# Tuning an antibody against the GGDEF domain of DgcM

The target is the GGDEF domain of DgcM, a diguanylate cyclase from Escherichia coli. The binding site combines a hydrophobic patch, a short loop between strands, and neighboring helices rich in charged residues.

Target sequence: QDYSLLLIDTDRFKHINDLYGHSKGDEVLCALARTLESCARKGDLVFRWGGEEFVLLLPRTPLDTALSLAETIRVSVAKVSISGLPRFTVSIGVAHHEGNESIDELFKRVDDALYRAKNDGRNRVLAA

Starting antibody Fv: VH: QVQLQQSGPRLVRPSQTLSLTCAISGDSISKLGSIWSWIRQSPSRGLEWLGRTYYRSRWRNDYAVSVKSRITVNPDTSRNQFTLQLNSVTPEDTALYYCARTGFTLIGFQAVQSEYWGQGTLVTVSS VL: QSALTQPASVSGSPGQSITISCTGTSSDIGSSDEINWYQQHPDKAPKVLLYEVSKRPSGVSSRFSGSKSGNTASLTISGLQAEDQADYHCSSLVGGTYVVFGGGTKLTVL

Modelled complex:
């Protein structure tokens, strides 16, 4: 019951596809997947959402720890280098499960946080 | 259980707009993780992805390059359905049209792949 | 016009293993980990058999397996059965956004 959720989105991903081609876009998604896998702990779940977004489910993880991990992910992605592509970043929404809310309600909160992170200038982590 | 029920005309004249509706029962069109797509199939072209709509903080759309200038996919949350509009049709748009839901559903701490297809609507474009 | 090349037909006898190929380019099969396989019986909508190259949805027999090498994805059906007679389609999710399909393969079980 005590768990947190991260929703991760590559900033300006359509722009990457449009300027550098879909093959470079796929390289970005693969690099992001590898970065998330390397940052994830035993028992964490990493999966894709919609083909271009990623979700991390963090069992037994309070908000402060989830925010710290999200910041580690954001910084790690910013350091990734792909030949022929300028550096790219991610925006991340973070939420900790509260009260009796359903998983769908939790996802809505984290999705709204991600939307705010993107509107606030991208390349950042925001809590729900 | 989730079901996708298609409706719309089966005959459309050239230069008109093809409009199809996909009604969803058993779940909400607004359920996060769901992607709502239109795909068509013809003997000469096989399966062809046309486009999708999905909710990520707001409704978003992606369309195949081949139809991008003519297609619109619209969600209708009040009726729990989504539509396909394809403008300026020609006989080459004659096909069996499917709507589909793809994506995942979270059950516990697992993302379960989830895919449902409508029954298909054969649309003929001719005079 | 499909972007991915599949053989038009394949055949096999009950109990045999068969493989259906799906060949593209470095820009679709080569670059993507989101490769799906679909089974389609006559007069029915396609049904997903494999996703993400080799993952099986719940309820899909372990007789169906998938792999990818270079620009070619493969569907292997082991222990071929009469009900496997169907059309098989591959697809790739390109750039996280666009779906391209293969031309389809008709499998005949002899």
């Amino acid at each position: 019951q005590d768990y947190s959720l991260l929703l991760i989105d590559t900033d300006r991903f359509k722009h990457i596809n449009d300027l550098y081609g879909h093959s470079k876009g796929d390289e970005v998604l693969c690099a992001l997947a590898r970065t998330l896998e390397s940052c994830a702990r035993k028992g964490d779940l990493v999966f894709r959402w919609g083909g271009e977004e990623f979700v991390l489910l963090l069992p037994r993880t309070p908000l402060d720890t989830a925010l710290s991990l999200a910041e580690t992910i954001r910084v790690s992605v910013a350091k990734v280098s792909i030949s022929g592509l300028p550096r790219f970043t991610v925006s991340i929404g973070v939420a900790h499960h509260e009260g009796n809310e359903s998983i769908d309600e939790l996802f809505k909160r984290v999705d709204d946080a991600l939307y705010r992170a993107k509107n606030d200038g991208r390349n950042r982590v925001l809590a729900a | 259980q989730v079901q996708l029920q298609q409706s719309g005309p089966r005959l459309v004249r050239p230069s008109q707009t093809l409009s199809l509706t996909c009604a969803i029962s058993g779940d909400s069109i607004s359920k996060l993780g769901s992607i709502w797509s239109w795909i068509r199939q013809s003997p000469s072209r096989g399966l062809e992805w046309l486009g999708r709509t999905y909710y990520r903080s707001r409704w978003r759309n992606d369309y195949a390059v081949s139809v991008k200038s003519r297609i619109t996919v619209n969600p209708d949350t009040s009726r729990n359905q989504f539509t396909l509009q394809l403008n300026s049709v020609t006989p080459e748009d004659t096909a069996l049209y499917y709507c589909a839901r793809t994506g995942f559903t979270l059950i516990g701490f697992q993302a379960v792949q989830s895919e449902y297809w409508g029954q298909g609507t054969l649309v003929t474009v001719s005079s | 016009q499909s972007a991915l090349t599949q053989p038009a037909s394949v055949s096999g006898s009950p109990g045999q293993s068969i493989t259906i190929s799906c060949t593209g380019t470095s820009s679709d099969i080569g670059s993507s980990d989101e490769i799906n396989w679909y089974q389609q019986h006559p007069d029915k909508a396609p049904k997903v058999l494999l996703y993400e190259v080799s993952k099986r949805p719940s309820g899909v027999s372990s007789r169906f397996s998938g792999s990818k090498s270079g620009n070619t994805a493969s569907l292997t059906i082991s222990g071929l059965q009469a009900e496997d007679q169907a059309d098989y389609h591959c697809s790739s999710l390109v750039g996280g956004t666009y779906v391209v399909f293969g031309g389809g393969t008709k499998l005949t079980v002899l």

Binder residues carry H: or L: for the heavy or light chain, each numbered sequentially; unprefixed residues belong to the target. All structures and binding outcomes here are computed rather than measured. Each step modifies the current lead, the best design so far.

## Step 1

With H:F104L, H:A111R and L:E34Q included, the binder is predicted to underperform the starting design, which stays. H:Leu104 trades aromatic packing on Phe47 and Trp49 for a backbone hydrogen bond to Trp49. H:Arg111 brings a charge against Phe47, and L:Gln34 loses the salt bridge to Arg48. Any of these could be costly.

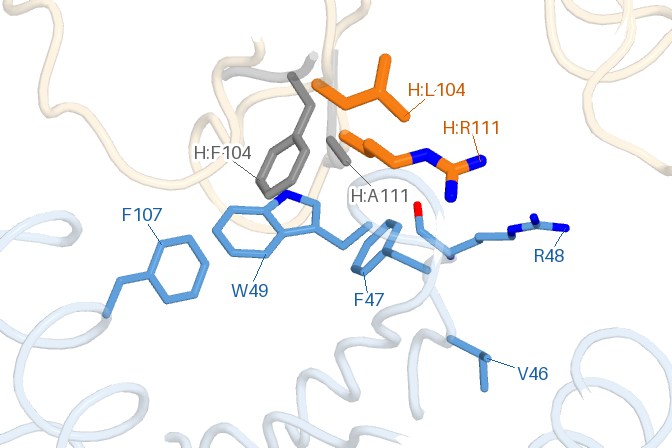
H:F104L and H:A111R near Phe47 and Trp49, with old side chains gray, new ones orange and target residues blue. Throughout, dashed lines are the polar contacts of just the one model drawn; the text goes by what most predictions agree on, which may be fewer bonds.

## Step 2

The affinity of the H:A111P, L:D33R and L:V94T variant is estimated to be slightly higher, making it the current lead. H:Pro111 keeps the Phe47 contact, while L:Thr94 only grazes His22, where valine packs. The charge reversal lets L:Arg33 pair with Glu37, although that salt bridge does not persist in later models.

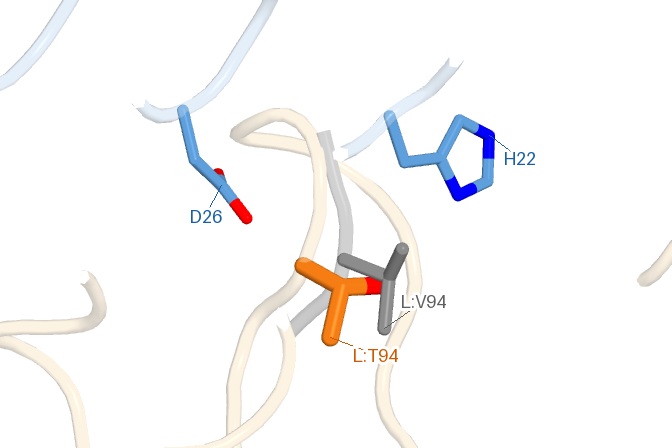
L:V94T beside His22 and Asp26.

## Step 3

When H:S57I, H:P111M and L:G96K are modeled, the complex is greatly destabilized, and the swaps are dropped. The variant cannot be placed reliably, so only the old contacts offer clues. Isoleucine lacks the hydroxyl that H:Ser57 offers Asp111, and lysine may not fit where L:Gly96 lies close to Asp26, Arg48 and the target's loop.

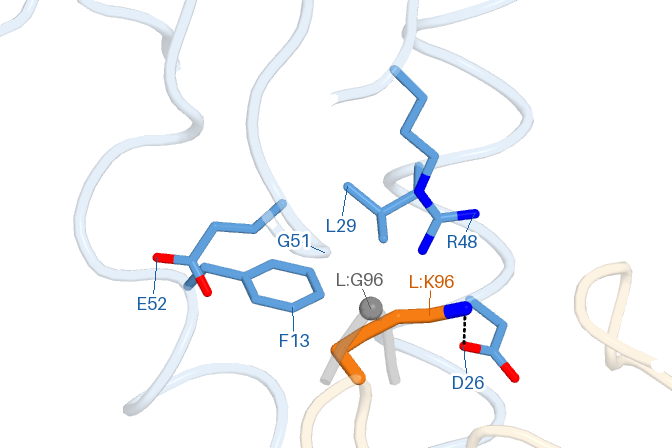
L:G96K among Asp26, Arg48 and Glu52.

## Step 4

The predicted outcome of H:L32F, H:P111R and L:L93D is a loss of engagement, so the current lead stands. H:Phe32 keeps Trp49 and Phe107 and adds a backbone hydrogen bond to Asp104, but leaves Lys108. L:Asp93 gains no firm partner. H:Arg111 again meets Phe47, which may prefer a compact, nonpolar neighbor.

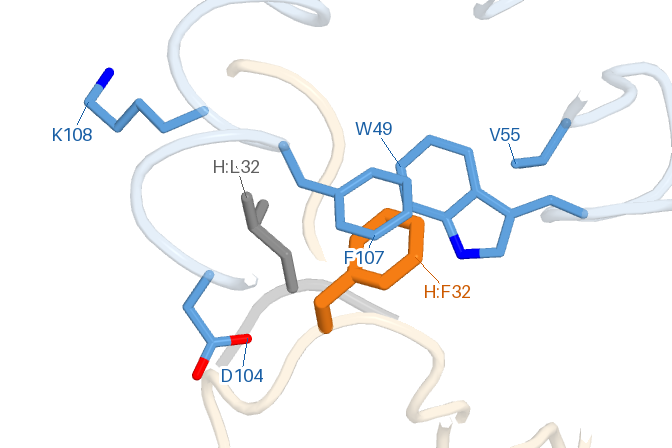
H:L32F with Trp49, Asp104, Phe107 and Lys108.

## Step 5

When H:R52T, H:F104M and L:G95D are applied, binding is expected to weaken sharply, and none is kept. No dependable bound structure emerges. The swaps threaten the hydrogen bond from H:Arg52 to the Gly50 backbone and remove the ring of H:Phe104. They also put an acid where L:Gly95 bonds to Asp26, possibly causing repulsion.

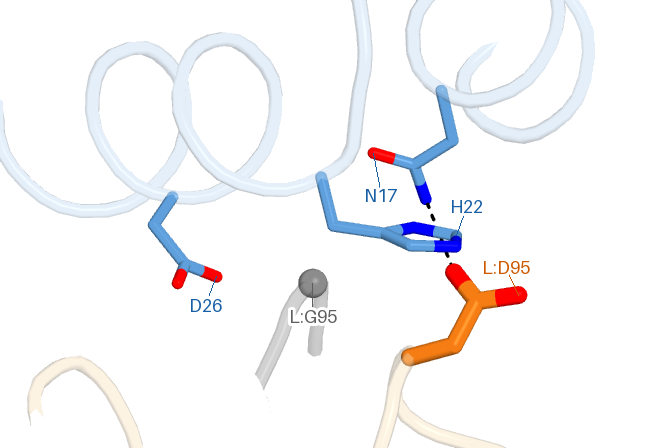
L:G95D near Asn17, His22 and Asp26.

## Step 6

With H:L32P, H:Y54I and H:T102E included, the binder is predicted to outbind the current lead, and replaces it. H:Pro32 rests on Asp104 and Phe107, giving up Trp49 and Lys108. H:Ile54 loses the tyrosine's hydrogen bond to Glu52, and H:Glu102 has no stable target partner. These contacts do not explain the gain, though proline may stiffen its loop usefully.

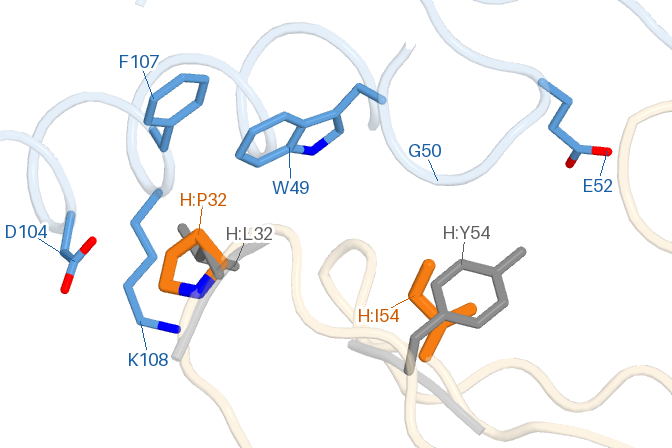
H:L32P and H:Y54I with Gly50, Glu52, Asp104 and Phe107.

## Step 7

The affinity of the L:E34Q, L:L93D and L:V99T variant is estimated to be lower than that of the current lead, which remains. The salt bridge to Arg48 moves from L:Glu34 to L:Asp93, while L:Thr99 stays off the target. H:Arg52 loses its bond to Gly50 and H:Ser57 leaves Tyr115, suggesting that the heavy chain sits less well.

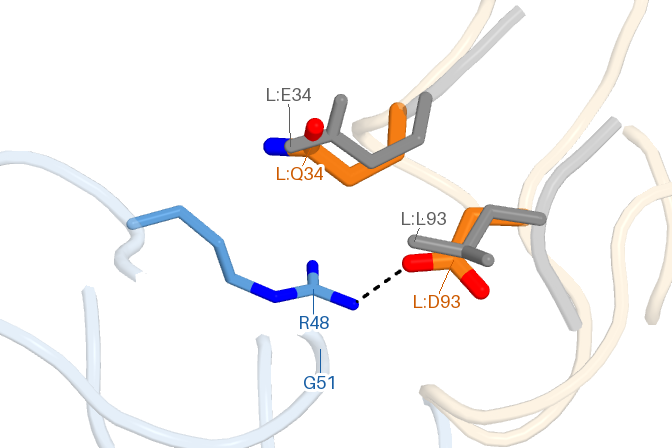
L:L93D and L:E34Q beside Arg48 and Gly51.

## Step 8

Modeling H:I35S, H:F109Y and L:E34Q severely destabilizes the complex, so all are discarded. The new binding geometry is uncertain. In the current lead, H:Ile35 covers Gly50, H:Phe109 lies against Tyr3 and Leu57, and L:Glu34 pairs with Arg48. Adding polarity to the packing residues while removing that charge plausibly undermines both chains' contacts.

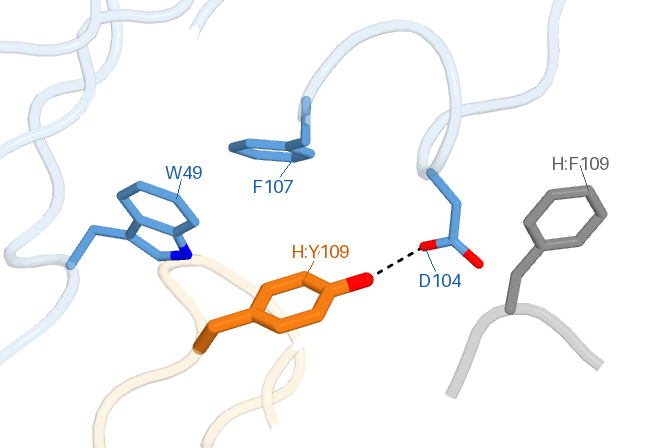
H:F109Y with Trp49, Asp104 and Phe107, the old binder superimposed on the new pose.

## Step 9

The predicted outcome of H:R60K, L:R33D and L:E34D is essentially no change in engagement, and the current lead is retained. H:Lys60 preserves the salt bridge to Glu52, as L:Asp34 does to Arg48, so charge may matter more than length at both positions. L:Asp33 gives up the arginine's contact with Cys30, which appears dispensable.

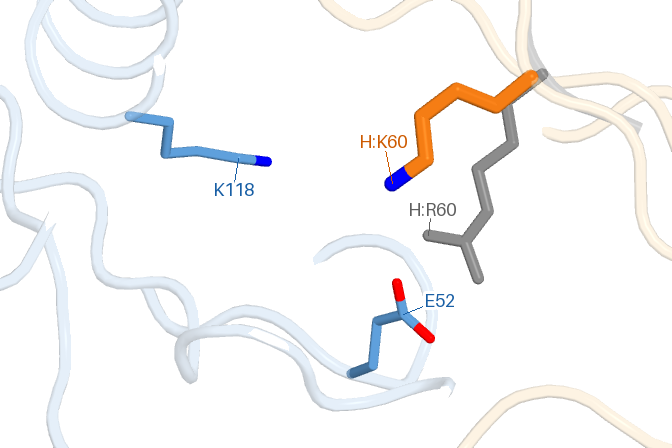
H:R60K near Glu52 and Lys118.

## Step 10

When H:R60W, L:R33Y and L:Y98H are applied, binding is expected to weaken greatly, and the variant is set aside. L:Tyr33 adds contacts with Arg48 and Phe54, and L:His98 still meets His22. However, H:Trp60 forfeits the Glu52 salt bridge and merely brushes Tyr115. Since lysine is tolerated there, the missing charge is a likely contributor.

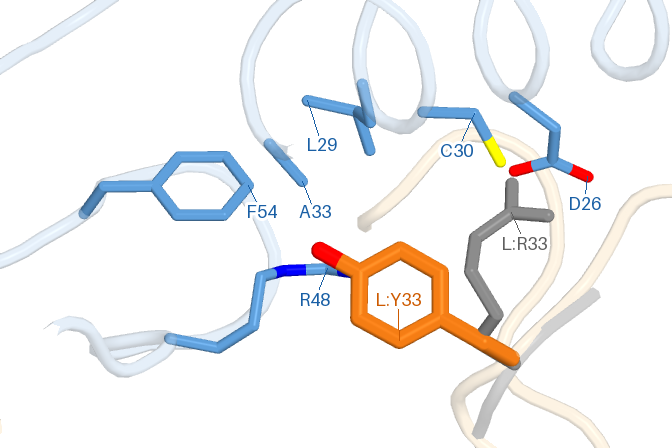
L:R33Y with Cys30, Arg48 and Phe54.

## Step 11

With L:T94Q, L:G95Q and L:Y98H included, the binder is predicted to underperform the current lead, and goes no further. L:Gln94 loses the threonine's hydrogen bond to His22, and L:His98 loses the tyrosine's packing there. L:Gln95 touches Asn17 and His22 but sacrifices the backbone bond to Asn17. The added bulk apparently fails to compensate.

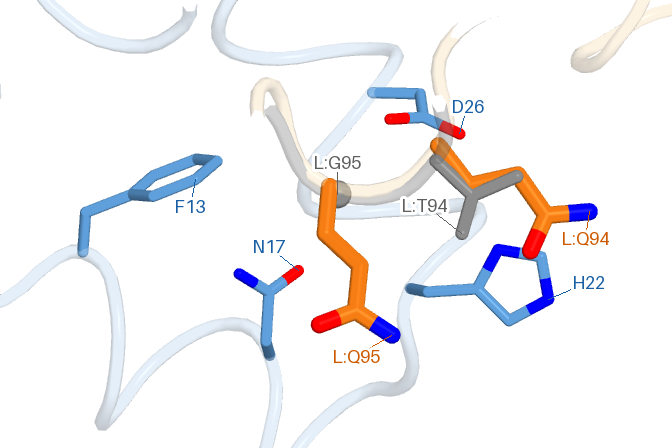
L:G95Q and L:T94Q beside Asn17, His22 and Asp26.

## Step 12

The affinity of the L:E34Q, L:L93D and L:G96S variant is estimated to be far lower, leaving the current lead in place. Arg48 again switches its salt bridge to L:Asp93. Where glycine makes only glancing contact, L:Ser96 presses on Phe13 and bonds to His22 and Asp26. The loss nevertheless exceeds that of step 7, which shares the other two swaps, suggesting that glycine's size or flexibility matters.

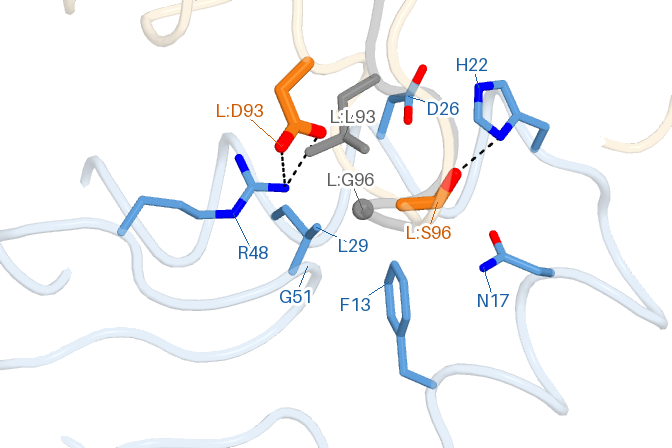
L:G96S and L:L93D with Phe13, His22, Asp26 and Arg48.

## Step 13

When H:I35T, H:I54S and L:L93Y are modeled, the complex is strongly destabilized, and the swaps are abandoned. The smaller, polar H:Thr35 and H:Ser54 both lose touch with Gly50, while L:Tyr93 lies against Gly51, which leucine only skims. This glycine loop may need a close nonpolar fit that the combination disturbs.

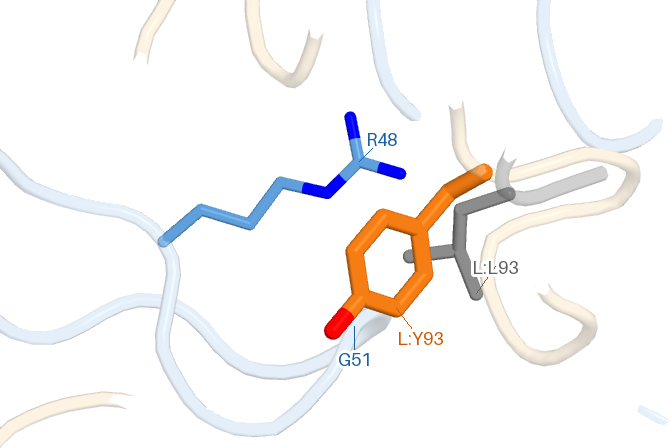
L:L93Y near Arg48 and Gly51.

## Step 14

The predicted outcome of H:K31Y, H:G33L and L:T94H is weaker engagement, so none carries forward. H:Leu33 gains packing on Phe47, Trp49 and Phe107, but H:Tyr31 loses the Asp104 salt bridge and L:His94 the His22 hydrogen bond. H:Ile35 also leaves Gly50, so the new leucine may displace its neighbors.

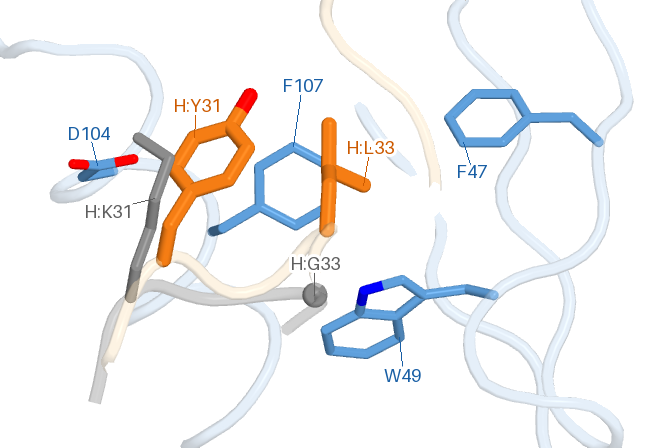
H:G33L and H:K31Y with Phe47, Trp49, Asp104 and Phe107.

## Step 15

When H:W36N, H:V112I and L:S54N are applied, binding is expected to strengthen slightly, and this variant becomes the current lead. None of these positions holds a target contact before or after, so the effect is presumably indirect. H:Pro32 gains Trp49 and H:Phe104 gains Phe47 and Phe107, although H:Lys31 loses its salt bridge.

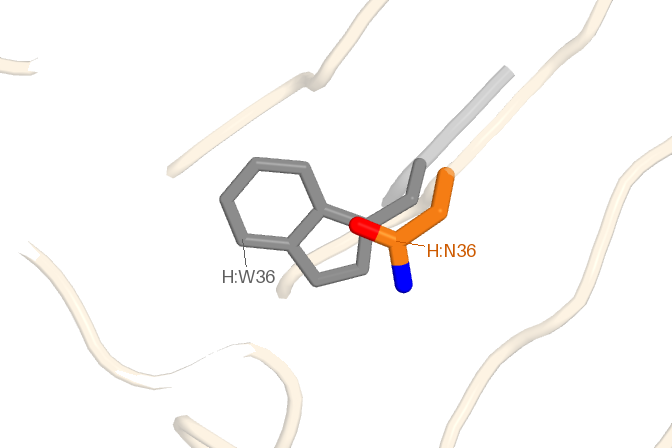
H:W36N, with no target residue near enough to draw.

## The resulting design

The best design combines the swaps of steps 2, 6 and 15. It is predicted to bind far better than the start, with a confidently modeled interface.

Final sequence: VH: QVQLQQSGPRLVRPSQTLSLTCAISGDSISKPGSINSWIRQSPSRGLEWLGRTIYRSRWRNDYAVSVKSRITVNPDTSRNQFTLQLNSVTPEDTALYYCAREGFTLIGFQPIQSEYWGQGTLVTVSS VL: QSALTQPASVSGSPGQSITISCTGTSSDIGSSREINWYQQHPDKAPKVLLYEVNKRPSGVSSRFSGSKSGNTASLTISGLQAEDQADYHCSSLTGGTYVVFGGGTKLTVL

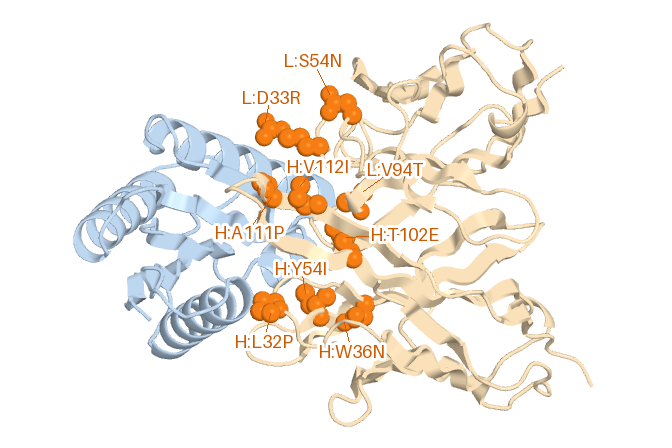
The final complex, with the target pale blue, the binder pale orange and side chains changed from the start as orange spheres.

## What this target wants

Because the swaps come in groups, individual preferences are inferences. The predictions favor nonpolar cover for the patch around Phe47, Trp49, Leu57 and Phe107: aromatic H:Phe104 and H:Phe109, aliphatic H:Leu106, and compact H:Pro32 and H:Pro111, with H:Ile35 over Gly50.

Around that patch they favor complementary charges: an acid at L:34 for Arg48, and bases at H:56 and H:60 for Glu53 and Glu52. Small hydrogen-bonding residues complete the rim, H:Ser57 at Asp111 and L:Thr94 at His22, where L:Tyr98 also packs.

The predictions argue against neutralizing L:34 or H:60, making H:35 polar, placing long side chains at H:111, or exchanging L:Leu93 for aspartate or tyrosine. They also favor keeping glycine at L:95 and L:96, even where a larger residue offers extra contacts.